The starting design is a 75-residue helical minibinder that rests its second and third helices against a sheet and the adjoining loops of its target, 2,4-dihydroxyhept-2-ene-1,7-dioic acid aldolase.

Target sequence: MTDTPVIAHGLARCEKPEKYIQQLVKHWGHKMATAYDEGDGMGTFPFSDTTSAVMTARPEGIAITLTTADAESNVHMRGVIERHIDRFAFREAPLTYEWSEQ

Starting binder sequence: SLMMRLVREIVRKVMKEIKRDLRTKGQGEVIRYAVKKGVRHAKRLARKHRLSHPAFEFLVALVIRGLVKEIPKAQ

Co-folded model of the target and the binder:
Amino acid sequence: MTDTPVIAHGLARCEKPEKYIQQLVKHWGHKMATAYDEGDGMGTFPFSDTTSAVMTARPEGIAITLTTADAESNVHMRGVIERHIDRFAFREAPLTYEWSEQ
Amino acid sequence: SLMMRLVREIVRKVMKEIKRDLRTKGQGEVIRYAVKKGVRHAKRLARKHRLSHPAFEFLVALVIRGLVKEIPKAQ
């Protein structure tokens, strides 16, 4: 086992990516030090010392970079992220998610 | 690798910049402040090194991971 993180890139196709990212930043802001960068439409999610996410608004939806300690944790956290996005995007849910590992 | 060198440089700079805050603020406040600083440094370095959007997002993700790891150790 090395100290190399597992990285996955996700895309959640949706109509209002900035809105949903901002809602996630606010929602998780009471549990962790989330932030939103208006210039890049980018939310940052420092879940733990092994897990972080960066979510960026694109015209086609939400681009997600998910970093975890191992592959099992990455798959688990993808589910957590999808369920939370779907909750805020309920009018469009369930969204279609495409994931690839780096 | 270049990416890992940039991550180390940014984390080191931010930890130096927040030294007083580590003594005066709660952990959550310090992490939020540190992440904002880290993103600013990441933007500057991404422009300097002409990183693609995915590489920039990866850099930011690794910087956040590093800051969340280092800040509790320093308090």

On the binder's second helix, Ile31 and Val39 lie against the target's Ala33 and Met42, while Lys43 pairs with the target's Asp37 and Asp40. The third helix crosses the sheet, from a salt bridge between binder Glu57 and target Arg58 to the target loop holding Asp49. All structures and binding effects here are computed, and none of these binders has been made or assayed.

The first round, G28K on the second helix, brings a predicted gain. Glycine only grazes the target's Ala33, whereas lysine lies along Met32 and Ala33 and hydrogen bonds to the target backbone at Gly29 and His30. Carbonyls near a helix end are good partners for an amine, which may explain the benefit. Lys28 is carried forward.

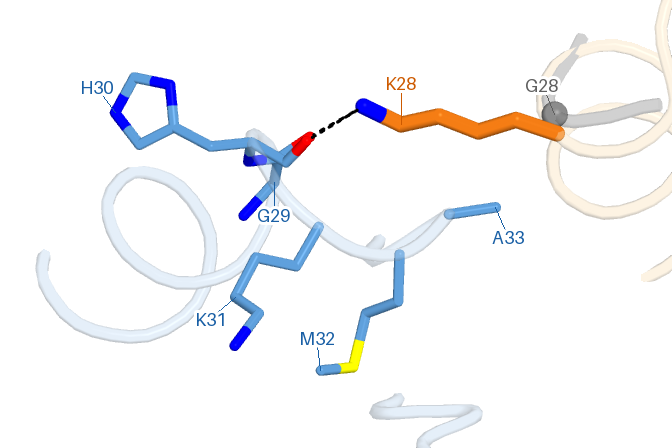
G28K beside target residues Gly29 to Ala33, with the old side chain in gray, the new one in orange and the target in blue. Each close-up shows one of several predicted models, with close polar atoms joined by dashes; some don't hold up in repeat predictions, and the text doesn't count them.

I64T, on the third helix, is predicted to weaken binding and is dropped. Isoleucine spans the target's Thr44, Pro46 and Ser52, but the smaller, more polar threonine reaches only Pro46. The likely cost is poorer nonpolar coverage of the sheet.

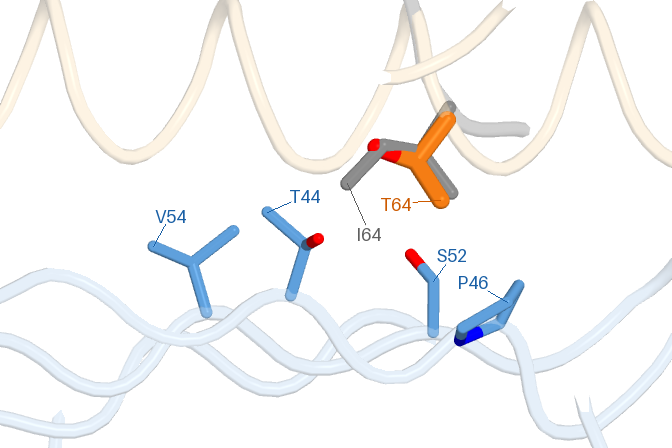
I64T with the target's Thr44, Pro46, Ser52 and Val54.

The swap K69R makes no appreciable difference to predicted binding, so lysine stays. In this design it merely brushes the target's Asp49, while arginine rests on that residue, bonds to its backbone and forms a salt bridge with target Asp3. The added contacts bring no evident advantage.

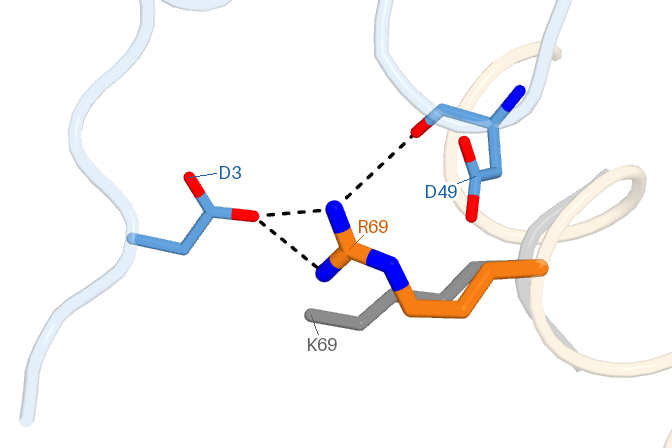
K69R with the target's Asp3 and Asp49.

R65P produces a large predicted loss and is discarded. Arginine lies against the target's Pro5, but the proline variant cannot be placed reliably on the target, so its contacts are unknown. Proline lacks the amide hydrogen that a helix needs, and it plausibly distorts the third helix.

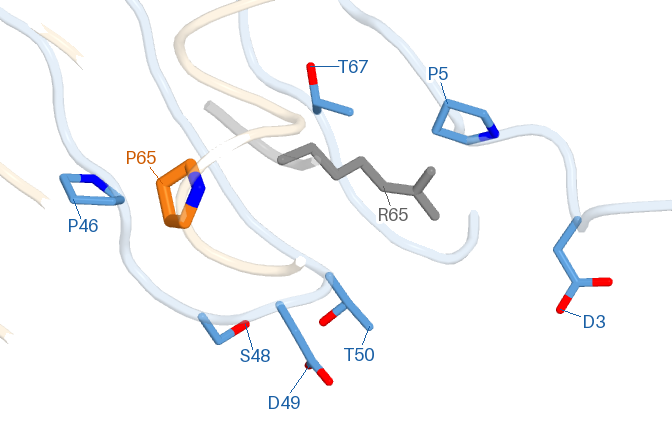
R65P laid onto the earlier design's pose, near the target's Asp3, Pro5, Asp49 and Thr50.

With L62Y, the design is inferior by the score, and leucine remains. Leucine scarcely meets the target's Pro5, whereas tyrosine covers both Pro5 and Ile7. Binder Ile64, however, loses touch with target Ser52, suggesting that the ring fits at the expense of neighbouring packing.

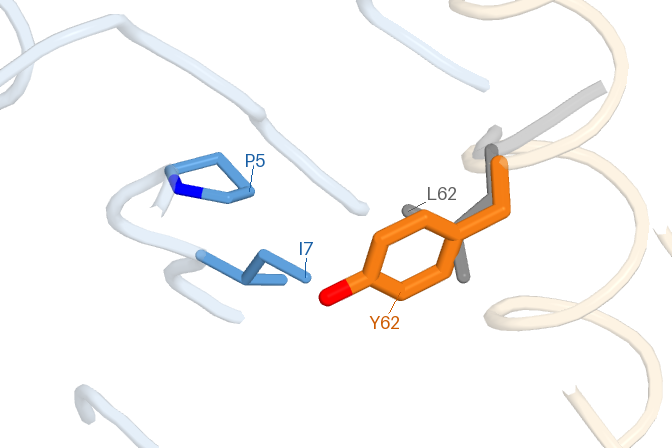
L62Y with the target's Pro5 and Ile7.

P72K is predicted to strengthen binding greatly and joins the running best. Proline has no lasting target contact, while lysine lies against the target's Asp49. Binder Arg65 also gains packing and a backbone hydrogen bond at target Thr50, although binder Val35 and Val68 give up some packing. A positive charge beside an acidic loop may help, as may removing a proline from the helix, and this round cannot separate the two.

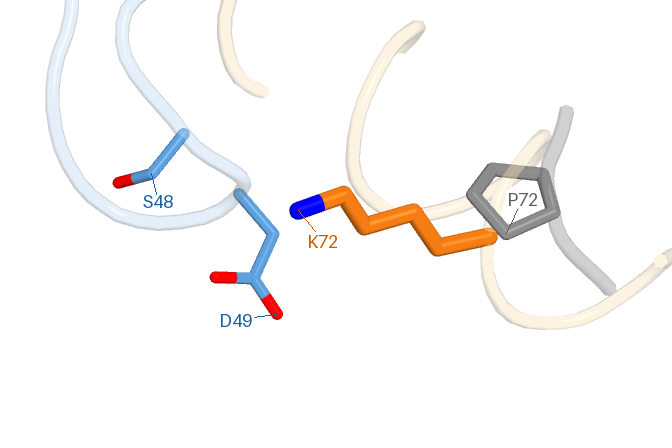
P72K with the target's Ser48 and Asp49.

The next swap, R65K, gives a large predicted loss, and arginine is retained. In the running best, Arg65 pairs with the target's Asp3, bonds to the Thr50 backbone and touches Pro5, Thr50 and Thr67. Lysine only skims this area, and the links from binder Ala61 to target Ser52 and from binder Lys69 to target Asp3 disappear. Charge alone seems insufficient, probably because an amine cannot engage several partners as arginine's broad guanidinium group does.

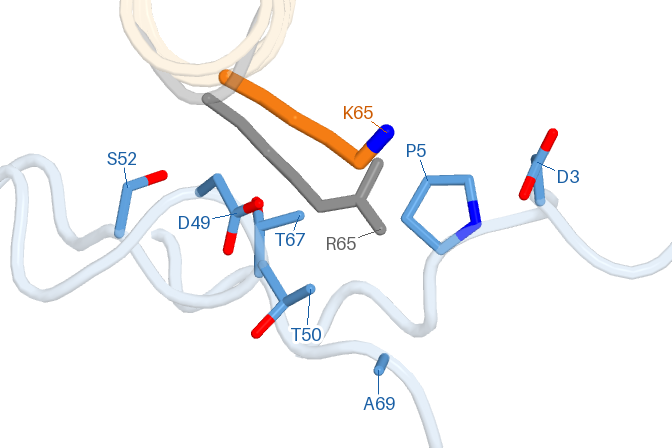
R65K among the target's Asp3, Pro5, Asp49, Thr50 and Thr67.

P54Q is superior by the score and is kept. Proline makes no steady contact, and glutamine only just reaches the target's His9 and Gln102, so direct contacts explain little. Farther along, binder Phe58 now meets target Thr65 and binder Leu62 meets target Ile7. Replacing the proline may let the third helix settle better on the sheet.

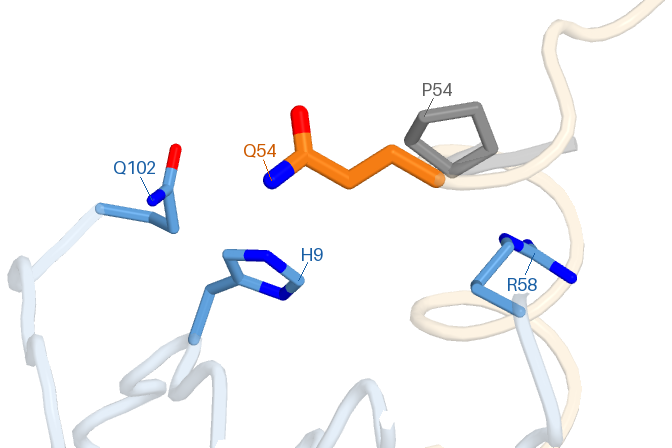
P54Q with the target's His9, Arg58 and Gln102.

A predicted loss follows from R65F, which is set aside. Phenylalanine preserves arginine's contact with the target's Pro5 and Thr50 and also touches Thr67 and Thr68. It cannot supply the salt bridge to target Asp3 or the bond to the Thr50 backbone, and binder Ala61 again loses its bond to target Ser52. Packing apparently does not replace these polar links.

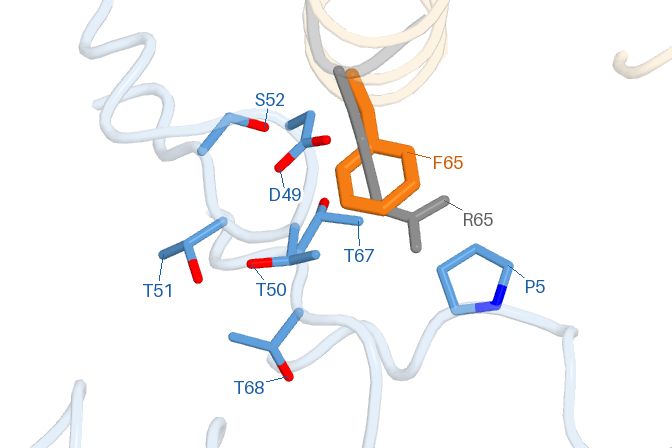
R65F among the target's Pro5, Thr50, Thr67 and Thr68.

Y33I, on the second helix, leaves predicted binding essentially unchanged and is not adopted. Neither side chain stays in contact with the target, which fits a position outside the interface.

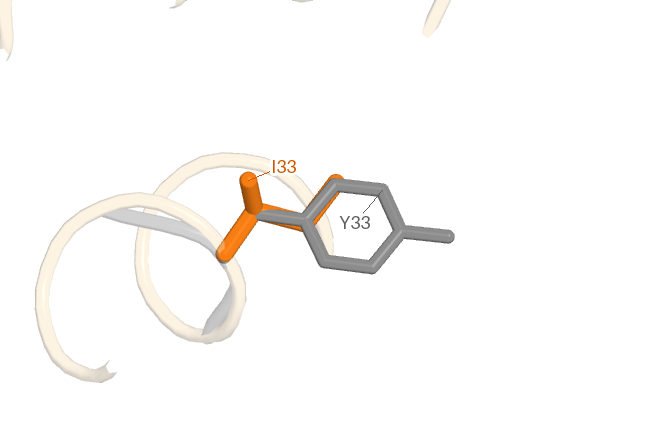
Y33I on the binder, with no target residue near enough to draw.

V68R is predicted to weaken binding sharply, so valine stays. Valine sits against the target's Ser48 and Asp49. Arginine keeps both contacts and adds packing and a backbone hydrogen bond at target Pro46, while binder Lys72 gains a salt bridge with target Asp49. These contacts do not explain the loss, though confining a long, charged side chain in a site suited to valine could be costly.

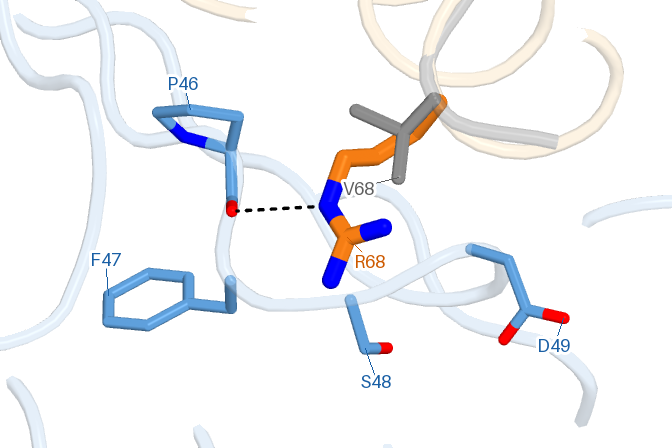
V68R beside target residues Pro46 to Asp49.

With H53A, the design is level with the running best by the score, and histidine is retained. Both histidine and alanine make only glancing contact with the target's Arg58, so the ring appears to contribute little.

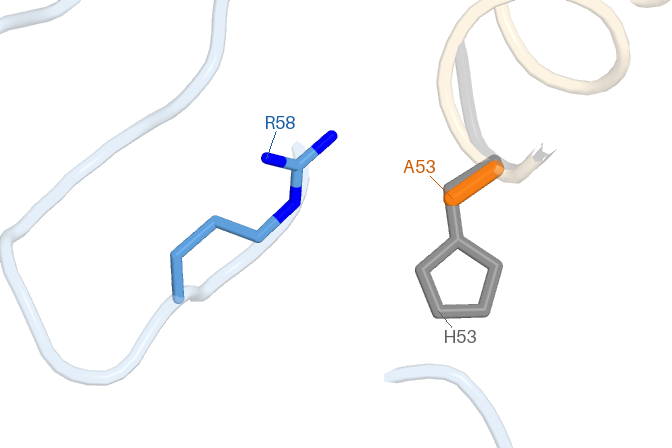
H53A with the target's Arg58.

R65N comes with a predicted loss and is not kept. The shorter asparagine touches the target's Asp49 and Thr50 and bonds to Ser52, but it gives up arginine's links to Asp3, Pro5 and the Thr50 backbone. Binder Lys72 also leaves target Asp49. As the other swaps here suggest, the site seems to favor arginine's combination of reach, charge and hydrogen bonding.

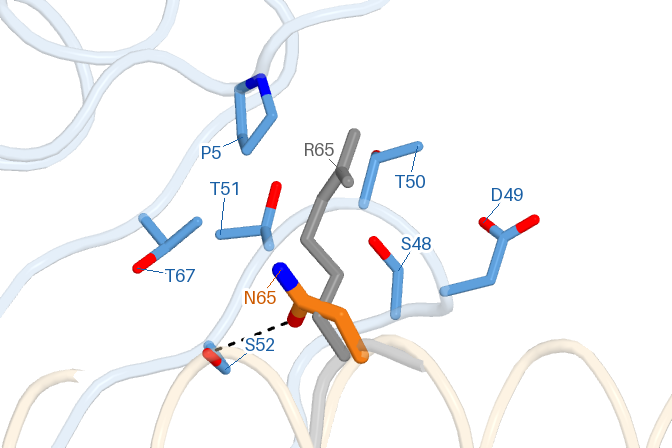
R65N among the target's Pro5, Asp49, Thr50 and Ser52.

K28I is inferior by the score, leaving Lys28 in place. Isoleucine still touches the target's Ala33 but loses Met32 and the bond to the Gly29 backbone. Like glycine, it has no side-chain donor, which supports the idea that lysine's length and amine both matter.

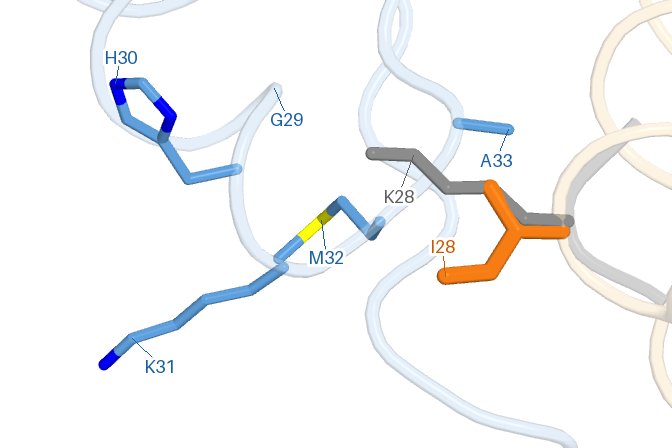
K28I beside target residues Gly29 to Ala33.

The swap K69N is predicted to weaken binding and is dropped. In the running best, Lys69 forms a salt bridge with the target's Asp3, whereas asparagine only grazes target Asp49. Since arginine matches lysine in an earlier round, a long, positive side chain is probably what counts.

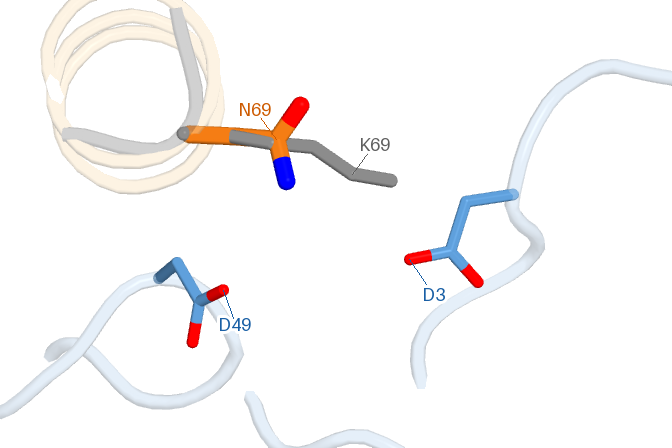
K69N with the target's Asp3 and Asp49.

V60Y yields a large predicted loss and is rejected. Valine rests on the target's Val54, and tyrosine extends that contact to Met42 and Thr44, with a hydrogen bond to the latter. Other contacts appear elsewhere, while binder Glu57 loses its packing against target Val54. The contacts alone do not account for so large a loss, but the bulky ring may disturb how the helix sits.

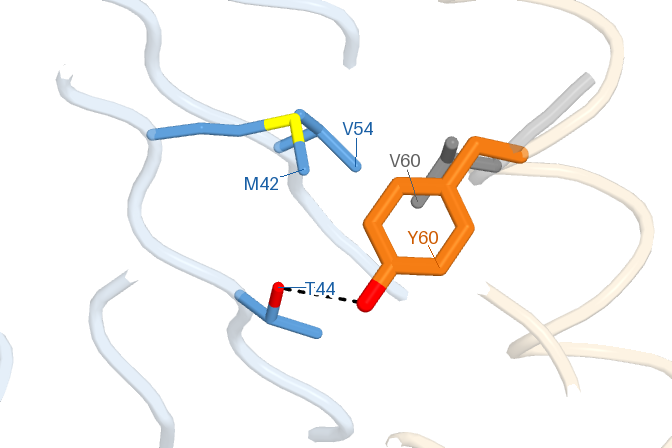
V60Y with the target's Met42, Thr44 and Val54.

The best design overall carries G28K, P54Q and P72K. It is far superior to the start by the score, and its interface is predicted with confidence.

Final binder sequence: SLMMRLVREIVRKVMKEIKRDLRTKGQKEVIRYAVKKGVRHAKRLARKHRLSHQAFEFLVALVIRGLVKEIKKAQ

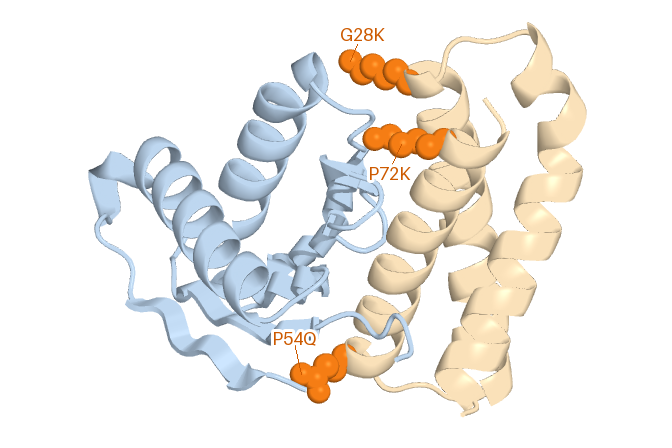
The final complex, with the target in pale blue, the binder in pale orange and the side chains from G28K, P54Q and P72K as orange spheres.

The predictions favor a binder whose third helix lays aliphatic side chains of the appropriate size on the target's sheet: valine at 60 and 68, and isoleucine at 64. Beside them, the target's acidic loops call for positive residues, with arginine specifically at binder position 65, lysine or arginine at 69, and lysine at 72. Lysine is also preferred at 28, where it reaches the target backbone at Gly29, and glutamine is preferred to proline at 54. The salt bridges of binder Lys43 and Glu57 and the packing of Ile31, Val39 and Phe58 persist in the model, though no round tests them. Binder positions 33 and 53 tolerate the swaps tried.

The predictions disfavor proline at binder positions 54, 65 and 72, bulky replacements at 60, 62 and 68, a smaller polar residue at 64, and the loss of a long, positive side chain at 28 or 69. On this surface, a side chain's fit appears to matter more than how many target residues it touches.